# Redesigning a minibinder for an SsgA family protein

The target is an SsgA family regulator of sporulation and cell division from Kitasatospora. Its binding site combines a leucine-rich helical surface near the C-terminus with neighbouring strands and loops.

Target sequence: MEASKTTLKCLAVRVLSSPYPELVLAGRLAYDSALPYAVYLGVAEVYPFAGGEPPVCWTFGRDLLDRGRRAPAGAGDVRVAPGADGLVLIELRGSAGSAVLGVPGTQVGAFLDEAFALVPAGTETDHLDLDGCLAQLLV

Starting binder, 63 residues: MSKEEKLKRKLIKYLLLPYEDDGSFSFDFDKKPALDILKKLLEKAEDEELKEIIKKMIEEIEN

Predicted structure:
């Protein structure tokens, strides 16, 4: 695993479960080919990632996002479903409560197109250093 | 730390996902990524003790 590749898309996020569901907030979806099964979702805080701690974000399966944008998916803290008006609904469940986000499906689709271009489905293990993993287990 | 616990920590690093920090399985991911990784590791492993650990982990996920 010589060089990881990343993609990041800015999102127009609505917090549909809030008192201001029409308000559009800045969000982000990120993907790192070195962690090929995961996507990262951040909302409402845009911070530079240059050496600092990232803002709190939600980590969940790339396949969950892809299935969920077409039909309801998820059984844990993150659940994804198609919504009205071309939105993808993302429900986030945390210790302080839950929220339902609406994100344009075109933005989710563009992000996933880039993520799958970096690491096609079925090729994920090719991006992992499995030999290194085994070697460290023997030490 | 046991070899099984070390392997789970490596899987968390690669996936962030099939195991939480406490070793429980994450429902925000499918089981397939963990199985794909474990089956590839089983193919590559040469140590018999490690192979048995990997087989047990696969069985735990499938059951």
């Amino acid at each position: 695993m010589e060089a990881s590749k990343t993609t990041l898309k800015c999102l127009a996020v609505r917090v549909l479960s809030s008192p201001y569901p029409e308000l559009v907030l800045a969000g982000r979806l990120a993907y790192d080919s070195a962690l090929p099964y995961a996507v990262y979702l951040g909302v409402a805080e845009v911070y530079p990632f240059a050496g600092g701690e990232p803002p709190v974000c939600w980590t969940f399966g790339r396949d969950l996002l892809d299935r969920g944008r077409r039909a309801p998916a998820g059984a844990g803290d993150v659940r994804v479903a198609p919504g009205a008006d071309g939105l993808v609904l993302i429900e986030l469940r945390g210790s302080a409560g839950s929220a339902v986000l609406g994100v344009p499906g075109t933005q989710v689709g563009a992000f996933l197109d880039e993520a799958f271009a970096l690491v096609p489905a079925g090729t994920e293990t090719d991006h992992l250093d499995l030999d290194g993993c085994l070697a460290q287990l023997l030490v | 730390m046991s070899k099984e616990e070390k392997l789970k920590r490596k899987l968390i690093k690669y996936l962030l996902l099939p195991y939480e920090d406490d070793g429980s399985f994450s429902f925000d991911f499918d089981k397939k990524p963990a199985l794909d990784i474990l089956k590839k590791l089983l193919e590559k492993a040469e140590d018999e003790e490690l192979k048995e650990i990997i087989k047990k982990m696969i069985e735990e996920i499938e059951n």

All structures and outcomes here come from computation, not experiment. Each step makes substitutions in the parent, the best design so far, and is compared with it.

## 1. D28N + K44I

Binder D28 hydrogen-bonds to the target backbone near the like-charged D77, while binder K44 touches target L130 and forms a salt bridge with D131. Is D28N + K44I a favourable change?

Result: Neutral in the prediction, so the parent stays. N28 keeps the hydrogen bonds without the charge, and I44 trades the salt bridge for contact with target L134. Gains and losses may cancel.

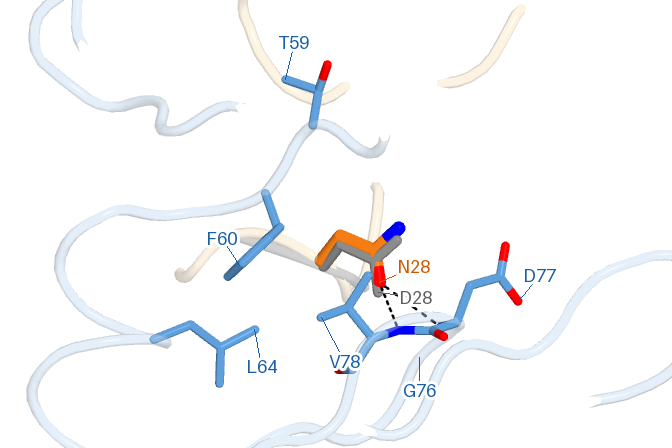
D28N near target F60, D77 and V78, with the old side chain gray, the new one orange and target residues blue. The close-ups each come from a single predicted structure, whose polar contacts are dashed; the text follows the consensus of the predictions, so the two can differ.

## 2. F29Y + L41W

Binder F29 lies against target A38, T59, F60 and G61, and binder L41 against target L130 and L134. Will F29Y + L41W bind worse?

Result: Yes, far worse by prediction, with no reliable placement on the target. Both side chains grow and may crowd their contacts.

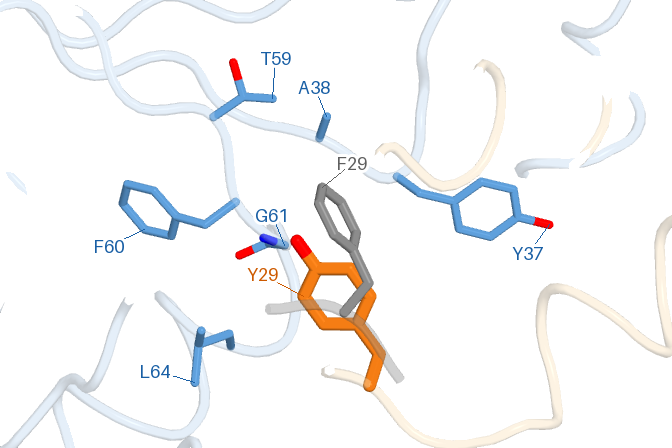
F29Y beside target A38, T59, F60 and G61.

## 3. Y14K + L41I

Binder Y14 grazes target A34, L35 and C133, while binder L41 meets the two target leucines. What affinity change is expected for Y14K + L41I?

Result: A large predicted decrease, and an uncertain pose. Either a charge near nonpolar residues or isoleucine's different branching could be responsible.

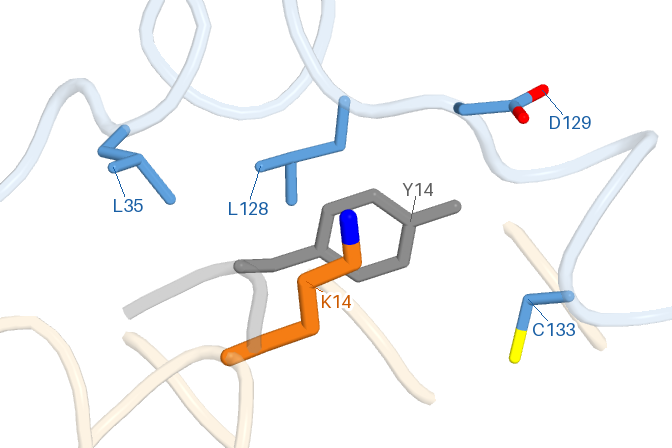
Y14K near target L35, L128 and C133.

## 4. L16S + L41F

Binder L16 rests on target L35, Y40 and T59, and binder L41 on target L130 and L134. Would L16S + L41F compromise the binder's hold?

Result: Yes, severely, in the model, which finds no dependable pose. Serine probably gives up hydrophobic contact, and phenylalanine may fit poorly.

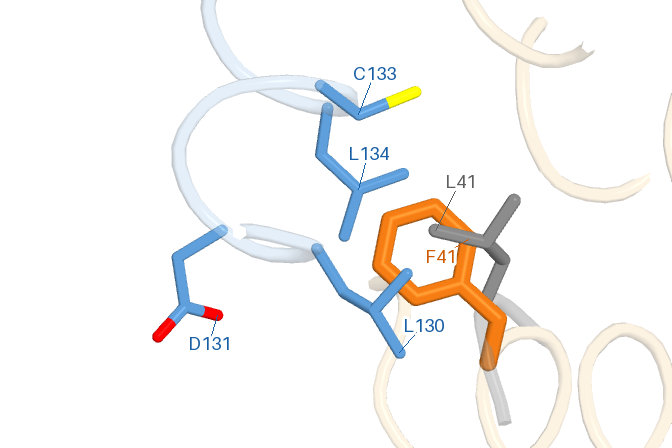
L41F overlaid on the parent's pose, by target L130 and L134.

## 5. F29Y + I37M

Binder F29 sits on the target's strands, and binder I37 touches target Y37 and L128. Is F29Y + I37M an improvement?

Result: No, a long step backward in predicted binding, with the pose unresolved. A second loss with F29Y casts suspicion on its hydroxyl, though neither step isolates it.

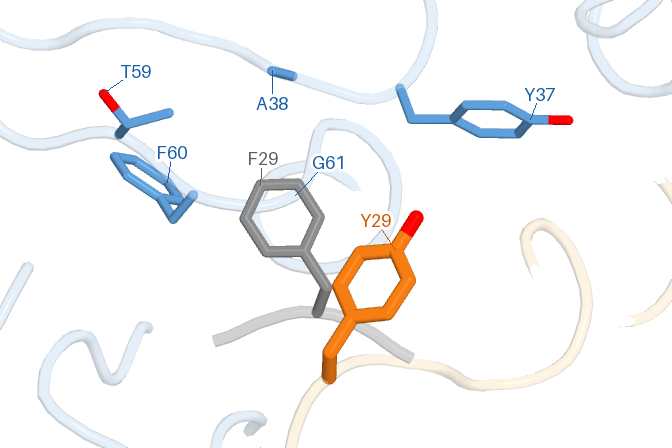
F29Y overlaid on the parent's pose, by target A38, T59 and F60.

## 6. K13I + D36L

Binder K13 has no lasting target contact, and binder D36 only brushes target Y37 and T125. Is K13I + D36L deleterious?

Result: Yes, the prediction is strongly deleterious and the placement unreliable. Such sparse contacts do not explain the loss.

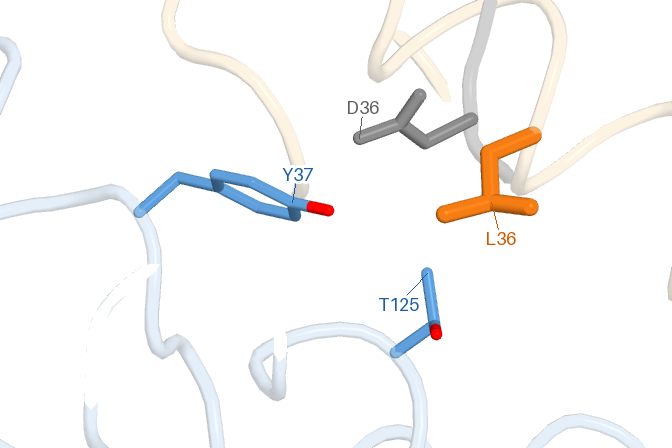
D36L near target Y37 and T125.

## 7. Y14F + P33E

Binder Y14 skims target L35 and C133, and binder P33 leans on target Y37. Does Y14F + P33E favour binding?

Result: No, it is predicted to be very unfavourable, without a clear pose. Glutamate may be a poor replacement for proline against an aromatic ring, but the lost hydroxyl could also matter.

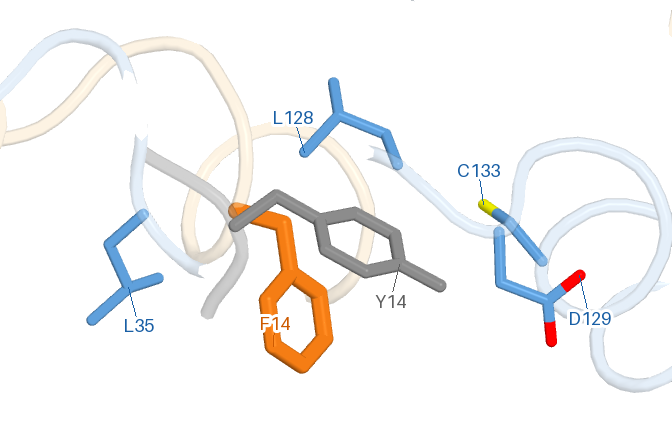
Y14F overlaid on the parent's pose, near target L35, L128 and C133.

## 8. F27V + K44E

Binder F27 lightly touches target A75 and G76, and binder K44 pairs with target D131. Is F27V + K44E going to bind worse?

Result: Yes, worse as modelled, and its position is uncertain. Since K44I was tolerated in step 1, repulsion from target D131 or the smaller binder residue 27 seems likelier than the lost salt bridge alone.

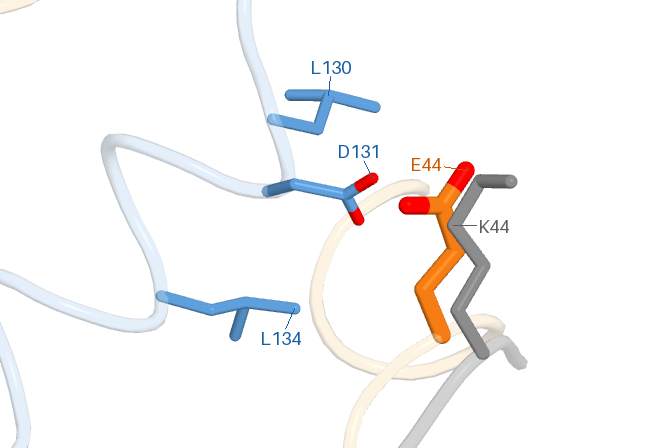
K44E beside target L130, D131 and L134.

## 9. L17W + P33V

Binder L17, in a loop, makes no persistent target contact, while binder P33 meets target Y37. How should L17W + P33V change affinity?

Result: A decrease is expected, and no trustworthy pose emerges. A bulkier loop or the loss of proline's rigidity may alter the binder's shape.

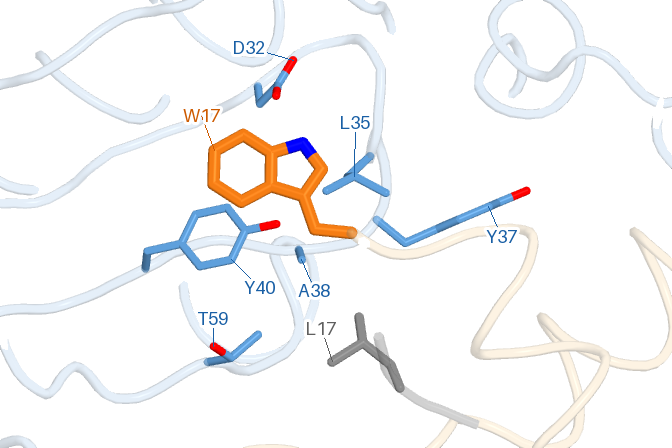
L17W overlaid on the parent's pose, near target L35, Y37 and Y40.

## 10. L17F + F27K

Binder L17 stays clear of the target, and binder F27 just reaches target A75 and G76. Would L17F + F27K loosen the hold?

Result: Yes, the computed hold weakens and the placement is doubtful. The old contacts offer little explanation.

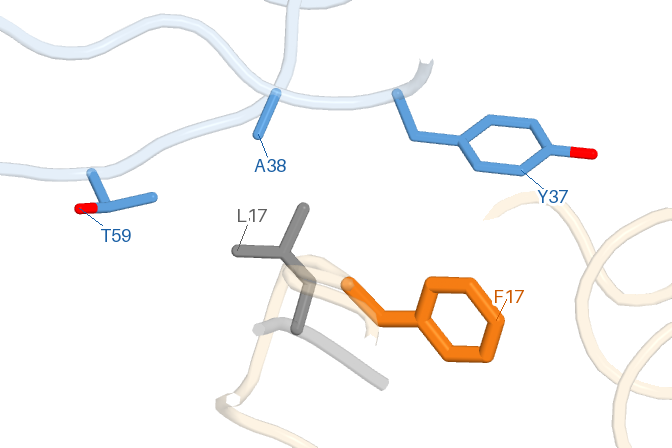
L17F near target Y37, A38 and T59.

## 11. L41Q + A45E

Binder L41 covers target L130 and L134, and binder A45 grazes the latter. Does L41Q + A45E improve on the parent?

Result: No, predicted binding falls a long way, leaving no credible pose. Polar side chains probably suit this leucine patch poorly.

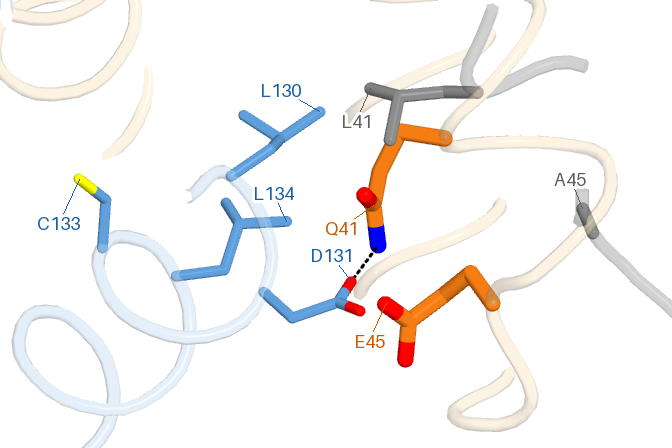
L41Q + A45E facing target L130, D131 and L134.

## 12. L17G + F29N

Binder L17 has no regular target partner, while binder F29 contacts target A38, T59, F60 and G61. Is L17G + F29N deleterious?

Result: No, it is predicted to be advantageous and becomes the parent. The pose shifts: N29 lies against target G74 and A75, and G17 brushes target L35 and Y40.

Binder D28 loses its contacts with target F60, G61 and G76, while binder Y14 gains target L130 and binder L50 gains target L137. The smaller residues may let the binder settle differently, though neither can be credited alone.

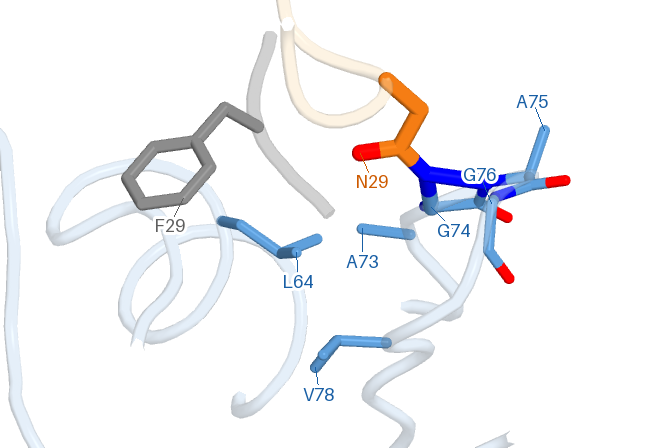
F29N by target G74, A75 and G76, with the old binder overlaid on the new pose.

## 13. E20Y + L50I

Binder E20, in a loop, lacks a stable target contact, and L50, in the binder's third helix, touches target L137. Is E20Y + L50I favourable?

Result: Yes, favourable by prediction, and both are carried forward. Y20 hydrogen-bonds to target D77, and I50 reaches both target L137 and L138. Offering an aspartate a hydrogen-bond donor in place of another acid plausibly helps, as may the wider hydrophobic contact.

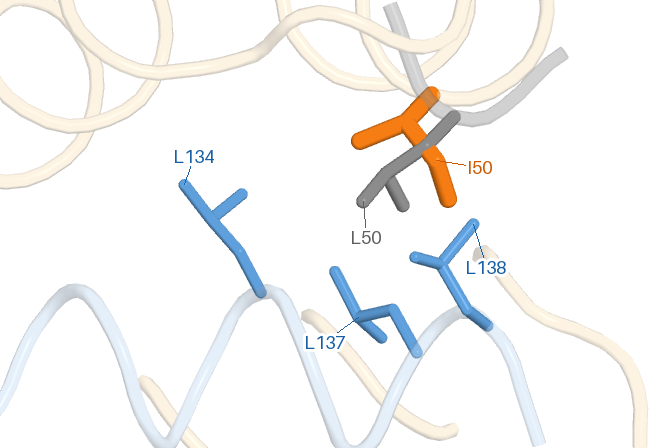
L50I beside target L134, L137 and L138.

## 14. Y14M + D30N

Binder Y14 now contacts target L128, L130 and C133 and hydrogen-bonds to the D129 backbone. Binder D30 just grazes target G61. Will Y14M + D30N bind worse?

Result: No, far better by prediction, making it the new parent. M14 keeps only target L128 and C133, N30 still grazes G61, and binder D36 gains a hydrogen bond to target Y37.

Flexible methionine may fit the shifted pose better, and N30 removes a charge near an acidic part of the target. The contacts alone do not account for so large a gain.

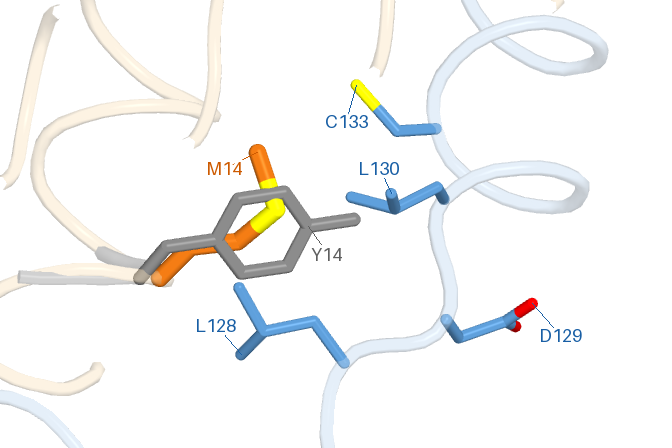
Y14M among target L128, D129, L130 and C133.

## 15. L15Y + K40R

Binder L15 rests against target Y37, and binder K40 against target T125 and L130. What affinity change should L15Y + K40R bring?

Result: A large computed decrease. R40 adds a hydrogen bond to target T125 and a salt bridge with D126, but Y15 hardly reaches Y37. Binder Y20 and N29 also lose hydrogen bonds to the target's A75–D77 loop, suggesting that the local gain comes with a poorer overall fit.

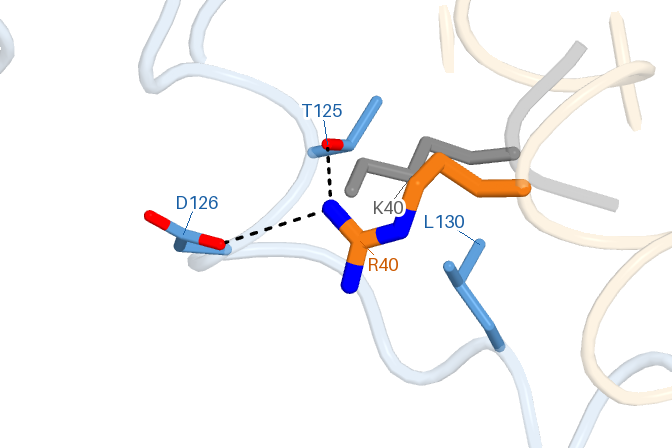
K40R beside target T125, D126 and L130.

## 16. K10M + I50A

Binder K10 lies along target C133, Q136 and L137, hydrogen-bonding to Q136, and binder I50 touches target L137 and L138. Would K10M + I50A compromise the hold?

Result: Unlikely; the predicted hold is about the same, and the parent stays. M10 keeps the same neighbours without the hydrogen bond, while A50 makes only faint contact. Perhaps neither lost interaction is essential, or methionine compensates.

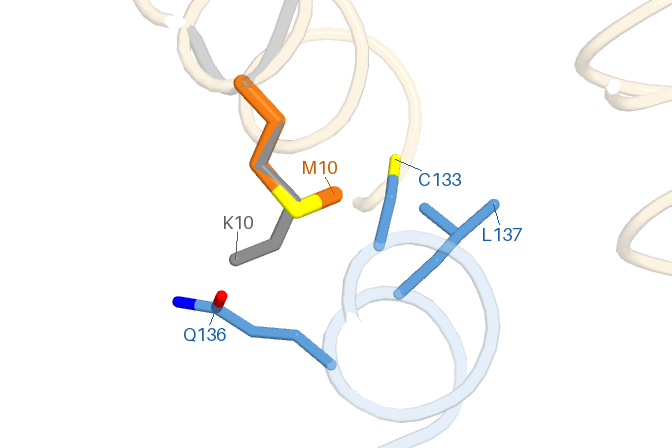
K10M against target C133, Q136 and L137.

## 17. K44R + A45I

Binder K44 touches target L130 and pairs with D131, and binder A45 now sits against target L134. Is K44R + A45I an improvement?

Result: No, a big step backward in the prediction. Both positions keep their partners, but binder K3 and K10 lose hydrogen bonds to the target's L137 backbone and Q136, respectively. Added bulk may nudge the binder, although other contacts form and the cause is unclear.

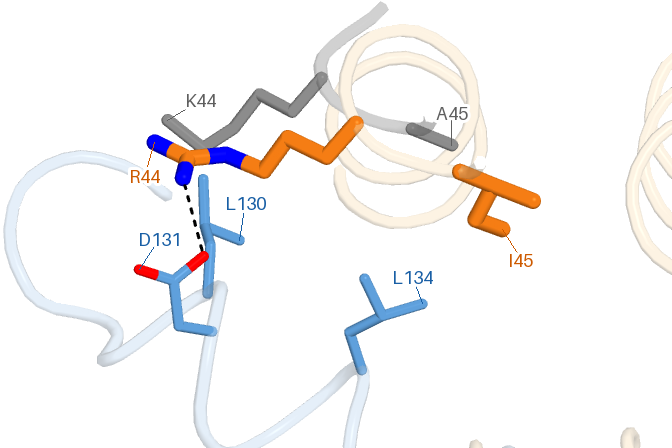
K44R + A45I beside target L130, D131 and L134.

## What this target wants

The best design comes from step 14 and carries Y14M + L17G + E20Y + F29N + D30N + L50I. It is predicted to bind far better than the start, with a confidently modelled interface.

Final sequence: MSKEEKLKRKLIKMLLGPYYDDGSFSFDNNKKPALDILKKLLEKAEDEEIKEIIKKMIEEIEN

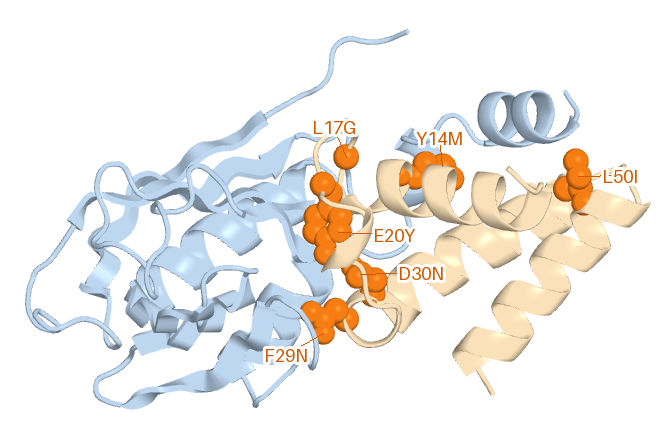
The final complex, with the target pale blue, the binder pale orange and side chains that differ from the start as orange spheres.

Because substitutions came in pairs, advice on single positions is inference. The predictions favour aliphatic side chains along the target's L128–L138 stretch, supplied by binder L7, M14, I37, L41, A45 and I50, though position 50 tolerated alanine alongside K10M. Binder L15, P33 and I37 surround target Y37, and binder L16 covers target T59 and F60.

At the target's A75–V78 segment, they favour neutral hydrogen-bond donors: binder Y20 meets D77, and binder N29 bonds to the backbone. Glycine at binder 17 and asparagine at binder 30 accompany the gains. Binder K40 and K44 lie over target L130, with the K44 salt bridge apparently dispensable.

The predictions argue against aromatics at binder 17, tyrosine at 29, larger residues at 45 and replacing P33 or F27. Every variant that changed binder L41 fared far worse, and neither variant that swapped a lysine for arginine helped, even with an extra salt bridge.